Substitutions in a minibinder against PhoU

The target is the phosphate transport system protein PhoU from Rhodococcus.

Target sequence: MREVFTGELNELLERLGELGALAAEGLESATEALFGGDLLAAQNALDLDVRLDELTVDSAHRAMKILALQAPVATDLRLVFSAVRISGDLSRMVQLTLHIARVARRRFPDMLARGALHDDLVVMAELASRIAAVLRDVFTHLDLDTIRGVRTLQRELDVVHSRVLATVEGKGWDGDVPTAVNTVLVARFYGRFGDQAADVADRLIFFVTGERPAEVA

Starting binder: RRRRRRLYEKFLEVFKEFEKKFFKEEAKMKKSGSGNDDTPTDFKEFMKDFQKFAQKMMKKFKQ

In silico complex, binder last:
């Protein structure tokens, strides 16, 4: 009974690892499409939607199976809740990379932004990439100190996101409306990618330790 | 594919409500400072309802 529960939970965690890898792959492809003007990279990111649906549905099915066929005690049920929530967060991260890829395809062959805005978007993409790398690897080699660092990266991403908005809203801004709209959208998608990743990190800490992460400082 | 996706979305929607109830009941257990027998009847009924929901969803998933 306990061995069956642990086995089923581990299979669910393996699906979460696949979702993490998919999010990292989607981010890389979408970012390459956006900054490199690469339509093939954009299509590669968008094609991940099929695998995303498969993993999302399979994760829910595995959770249903655990709940329906096992009698989990409260501590075991907490693990299932965490895994299902992590699955949702990771799925939203993949979906955000698809949104970035759609912007890249729609704007091709034009650059999204120039100068300081471009530089800030590159910084946002680099921070998101570091976050994605942590989450890609965490389900095969758990390191709580590395996981705790995700919130720090997310907060750095928020600072850059705020700077992008301030630039576009500034009195000295002389860009066109399409640039402003698409820059704000992409910055928001990278920012939300970080937000979801920080939620995953917090839930993973709770999953492993049973302790809720400290609320905001 | 669309049918399974809709079942997933329904499962997640109801799952969130059960999760909310679970953490509410867990907080009550901590505040009460329960003694040797700390499995309250309300929590047992919650688990029964949750398992019934999961069994219902599993039947729909197999169709």
């Amino acid at each position: 009974m306990r061995e069956v529960f642990t086995g089923e939970l581990n299979e669910l965690l393996e699906r979460l690892g696949e979702l993490g890898a998919l999010a990292a792959e989607g981010l890389e492809s979408a970012t390459e499409a956006l900054f490199g003007g690469d339509l093939l990279a954009a299509q590669n990111a968008l094609d991940l939607d099929v695998r995303l649906d498969e993993l999302t549905v399979d994760s829910a099915h595995r959770a249903m199976k655990i709940l329906a066929l096992q009698a989990p005690v409260a501590t075991d049920l907490r693990l299932v809740f965490s895994a299902v929530r992590i699955s949702g967060d990771l799925s939203r991260m993949v979906q955000l990379t698809l949104h970035i890829a759609r912007v890249a395809r729609r704007r091709f062959p034009d650059m999204l932004a120039r100068g300081a805005l471009h530089d800030d978007l590159v910084v946002m993409a680099e921070l998101a990439s570091r976050i994605a790398a942590v989450l890609r690897d965490v389900f095969t080699h758990l390191d709580l100190d590395t996981i705790r660092g995700v919130r720090t990266l997310q907060r750095e991403l928020d600072v850059v996101h705020s700077r992008v908005l301030a630039t576009v809203e500034g009195k000295g801004w002389d860009g066109d409306v399409p640039t402003a709209v698409n820059t704000v959208l992409v910055a928001r998608f990278y920012g939300r990618f970080g937000d979801q990743a920080a939620d995953v990190a917090d839930r993973l800490i709770f999953f492993v330790t049973g302790e809720r992460p400290a609320e905001v400082a | 594919r669309r049918r399974r996706r809709r079942l997933y979305e329904k499962f997640l929607e109801v799952f969130k409500e059960f999760e909310k109830k679970f953490f509410k009941e867990e907080a009550k257990m901590k505040k009460s400072g329960s003694g040797n027998d700390d499995t309250p009847t309300d929590f047992k009924e919650f688990m029964k309802d949750f398992q019934k929901f999961a069994q219902k969803m599993m039947k729909k998933f197999k169709q």

All structures and effects here come from computation, not experiment.

We begin with F22Y+F23H+A54Y. In the binder's first helix, F22 lies against target A74, L77, R78 and F81, and F23 against F206; in its second, A54 meets target L67 and A68. Predicted affinity falls. The model cannot place this variant confidently, so there are no contacts to read. Tyrosine may be too bulky at 54, but any of the three could be responsible.

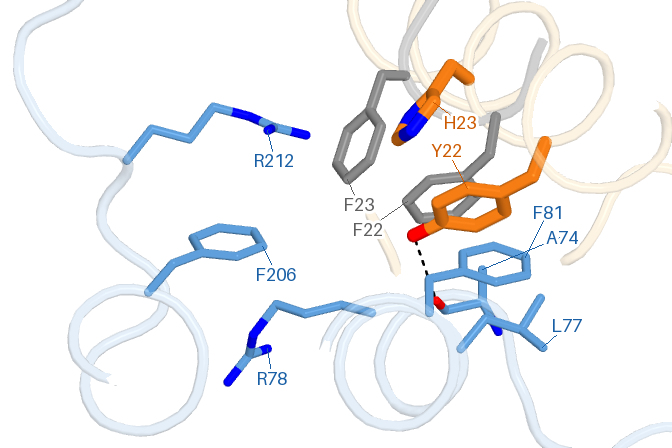
F22Y and F23H near target L77, R78, F81 and F206, with old side chains gray, new ones orange and target residues blue. Here and below, any dashes link polar atoms that lie close in one sampled model; the text follows the consensus of the predictions, so the two can differ.

Next is R5F+F22W, replacing a first-helix salt bridge to target D53 and enlarging the ring beside target L77 and F81. The prediction is that this variant may well bind more tightly, and it becomes the incumbent. F5 rests on target T56, while W22 covers A74, L77 and F81. Extra buried nonpolar surface probably outweighs the lost ion pair, though the credit cannot be divided.

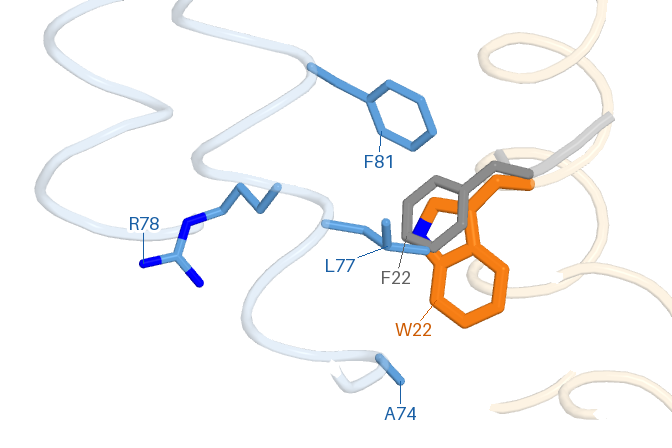
F22W with target A74, L77, R78 and F81.

F5L+F23Y+F61Y alters the residues touching, respectively, target T56, target F81 and F206, and, from the second helix, target V57, H61 and M64. The variant is predicted to bind less tightly than the incumbent. L5 shifts to target D53 and V57, Y23 leaves both phenylalanines for R212, which its backbone hydrogen-bonds, and Y61 loses M64. Giving up hydrophobic partners is a plausible cost.

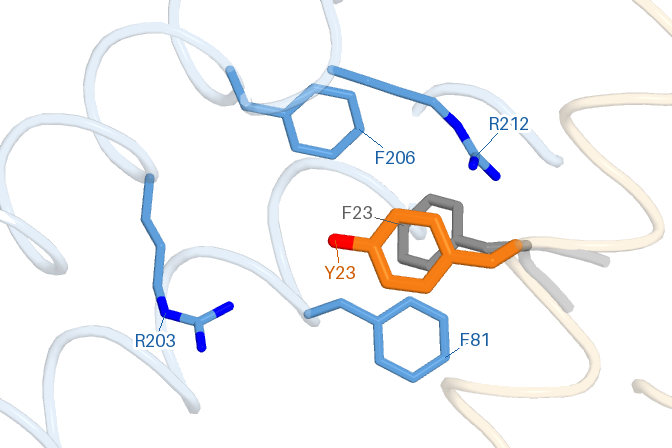
F23Y with target F81, R203, F206 and R212.

K62E reverses a charge near the binder's C-terminus, where the lysine has no persistent partner. Modelled with the target, this looks a stronger binder, and it is kept. E62 lies against target H61 and hydrogen-bonds to it. Contacts shift elsewhere too, but the simplest reading is that a carboxylate suits a site offering a histidine and the nearby target K65.

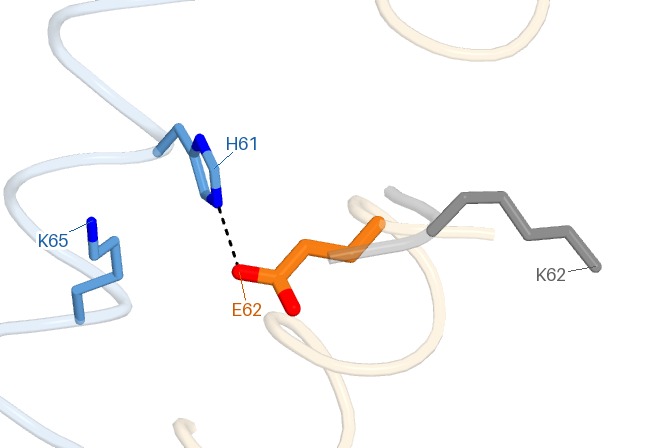
K62E with target H61 and K65.

F46A+E62K trims a second-helix ring that only grazes target L77 and F81, and removes the acid bonded to target H61. Predicted affinity drops sharply. A46 makes no lasting contact, K62 merely brushes the histidine, and binder F43 and F50 lose target A74 and L77, respectively. Undoing the previous gain presumably hurts, and F46 may also brace its neighbours.

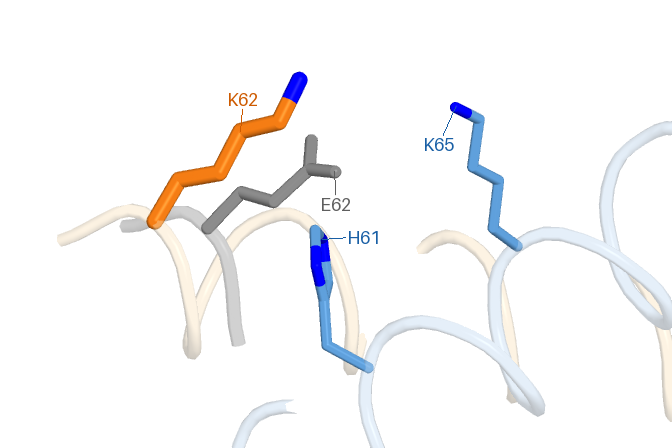
E62K with target H61 and K65.

F46W enlarges that same ring at the edge of target L77 and F81. Taken alone, it is predicted to bind about as tightly as the incumbent, which stays. W46 settles on target L77, but binder F43 and F50 both lose that leucine, so the indole seems to replace contacts rather than add them.

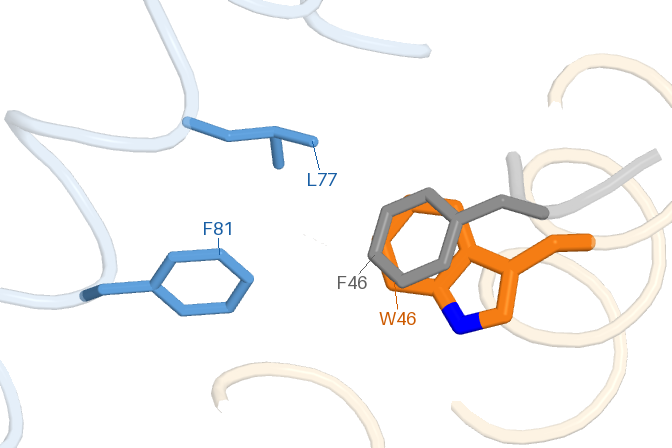
F46W with target L77 and F81.

F61H puts an imidazole where the binder's phenylalanine spans target V57, H61 and M64. The computed binding is weaker. The new histidine touches only the target's own H61. A smaller, polar ring is probably a poor cover for valine and methionine.

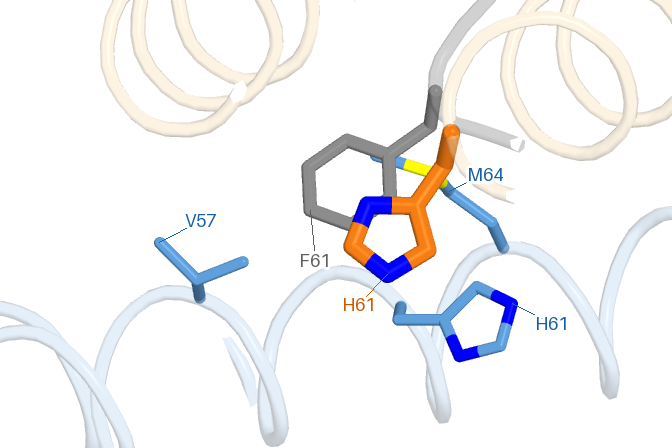
Binder F61H with target V57, H61 and M64.

F11A+E62I replaces the first-helix ring lying across target A60, A63, M64 and L67, along with the acid at target H61. In the model this appears a far weaker binder, with no dependable placement on the target. Alanine would leave a hydrophobic patch uncovered and isoleucine cannot make the side-chain hydrogen bond, but their shares are unknown.

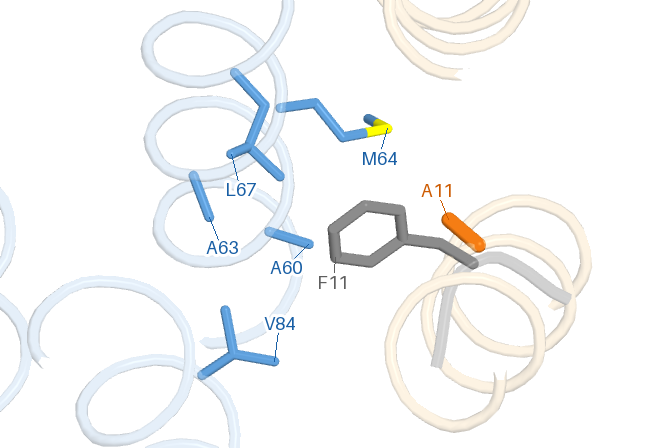
F11A with target A60, A63, M64, L67 and V84.

F15Y+F43K changes a ring on each helix: F15 touches target L67, F81 and V84, and F43 touches A74 and L77. Predicted affinity is down by a large margin. Y15 gains a hydrogen bond to the backbone of target F81 but loses L67, and K43 finds no stable partner. One hydrogen bond apparently cannot repay the lost nonpolar packing.

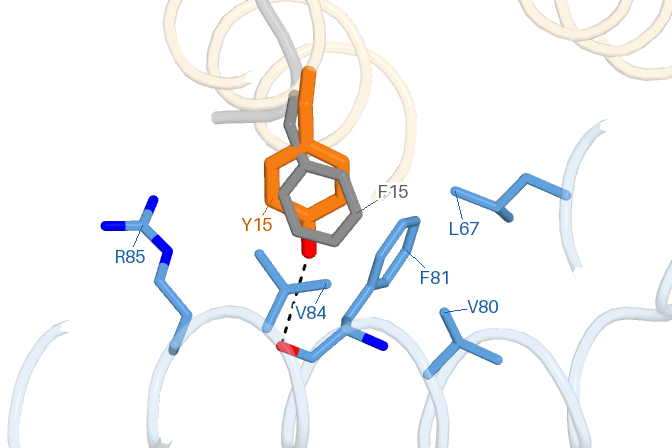
F15Y with target L67, V80, F81, V84 and R85.

K16Q+E19D+E62D shortens three charged residues. Binder K16 lies against target R85 despite their like charges, E19 salt-bridges R85 and touches F81, and E62 bonds to target H61. This variant is expected to bind far less tightly. Q16 loses contact, D19 keeps its partners, and D62 keeps the hydrogen bond without the packing. Binder F11 and F15 also lose target L67. Reach may matter as well as charge, although the contacts only partly explain so large a drop.

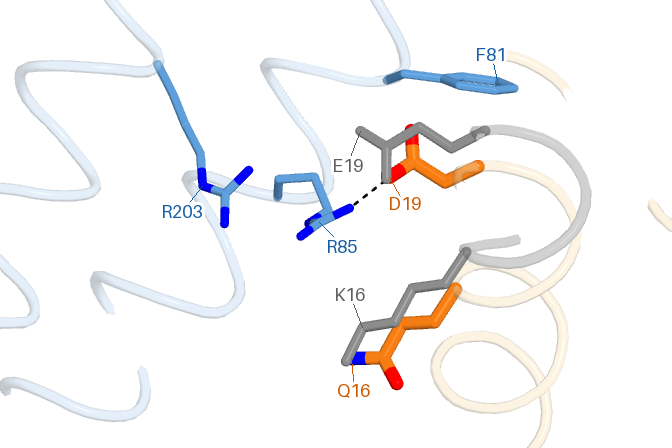
E19D and K16Q with target F81, R85 and R203.

M58L swaps a second-helix methionine that touches target K65, A68 and L69. It is predicted to bind more tightly and becomes the incumbent. L58 keeps K65 and A68 and exchanges L69 for M64. The branched, less flexible leucine probably fits this surface at a smaller entropic cost.

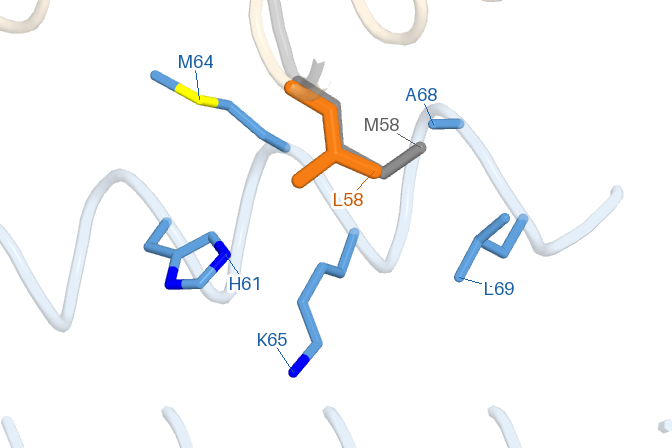
M58L with target H61, M64, K65, A68 and L69.

F15I puts a branched aliphatic side chain in place of the ring contacting target L67, V80, F81 and V84. The modelled complex suggests a weaker binder. I15 retains F81 and V84 but misses L67 and V80, so hydrophobicity without the ring's reach seems insufficient.

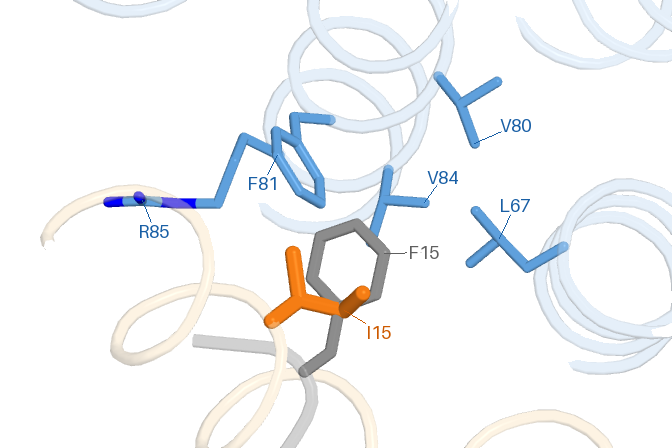
F15I with target L67, V80, F81, V84 and R85.

F15R+Q51I changes that ring again, together with a second-helix glutamine that rests on target A68 and hydrogen-bonds its backbone. Predicted affinity falls steeply. R15 misses target L67 and V80 and brings a positive charge close to R85, while I51 only skims L67 and A68. Arginine in a nonpolar pocket is the likelier culprit, though it is not tested alone.

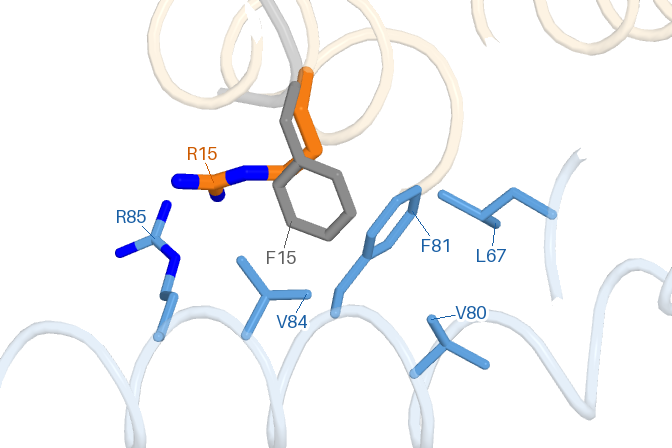
F15R with target L67, V80, F81, V84 and R85.

F11Y adds a hydroxyl to the ring now touching target A63, M64 and L67. By itself, this substitution is predicted to weaken binding greatly. Y11 retains only M64, suggesting that this snug, nonpolar site has neither room nor a partner for the hydroxyl.

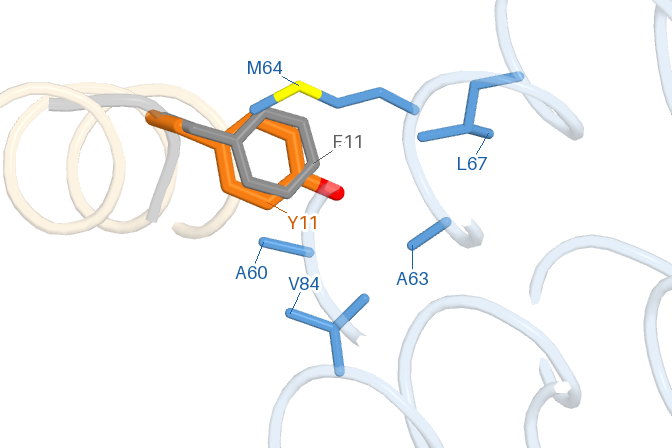
F11Y with target A60, A63, M64, L67 and V84.

L12M+Q51I+F61M replaces a first-helix leucine barely reaching target V84, the glutamine bonded to target A68, and the ring over target V57, H61 and M64. The variant is computed to bind more tightly and takes over as incumbent. M12 packs against V84, M61 keeps all three partners, and I51 just brushes target L67. Binder E19 also gains a salt bridge to target R203. The longer reach at 12 may help, but no substitution is isolated; Q51I is at least tolerable in this company.

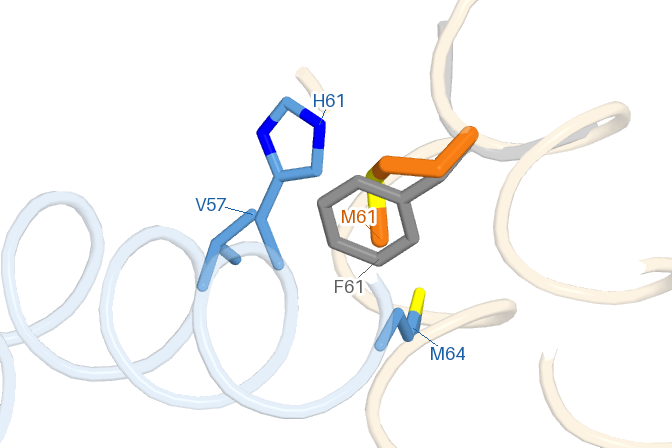
Binder F61M with target V57, H61 and M64.

This last incumbent is the best design overall, carrying R5F+L12M+F22W+Q51I+M58L+F61M+K62E. Its modelled interface is confident, and its predicted binding is far better than that of the start.

Final binder: RRRRFRLYEKFMEVFKEFEKKWFKEEAKMKKSGSGNDDTPTDFKEFMKDFIKFAQKMLKKMEQ

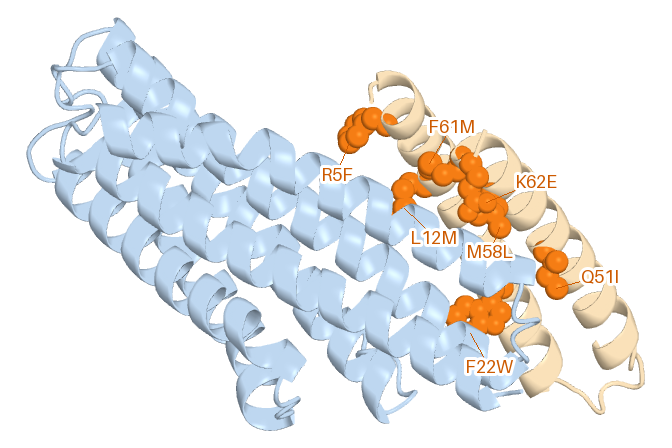
The final complex, with the target pale blue, the binder pale orange and side chains that differ from the start as orange spheres.

The predictions favor broad nonpolar coverage of PhoU's helices. Keep phenylalanine at binder 11, over target A60, A63 and M64, and at 15, against target L67, F81 and V84. Around target L77, F81 and F206, the preferred design uses W22, F23, F43 and F50, with F46 possibly supporting them. It also places F5 on target T56 and M12 on V84. Near target M64, leucine is favored at 58, and phenylalanine or methionine at 61. At the margins, the models favor glutamate at 62 for target H61, and retain it at 19 for target R85 and R203.

They argue against tyrosine at 11, isoleucine at 15 and histidine at 61. Less certainly, because these come in combinations, they discourage polar or charged replacements for the other contacting rings, alanine at 11 or 46, and shortening the acids.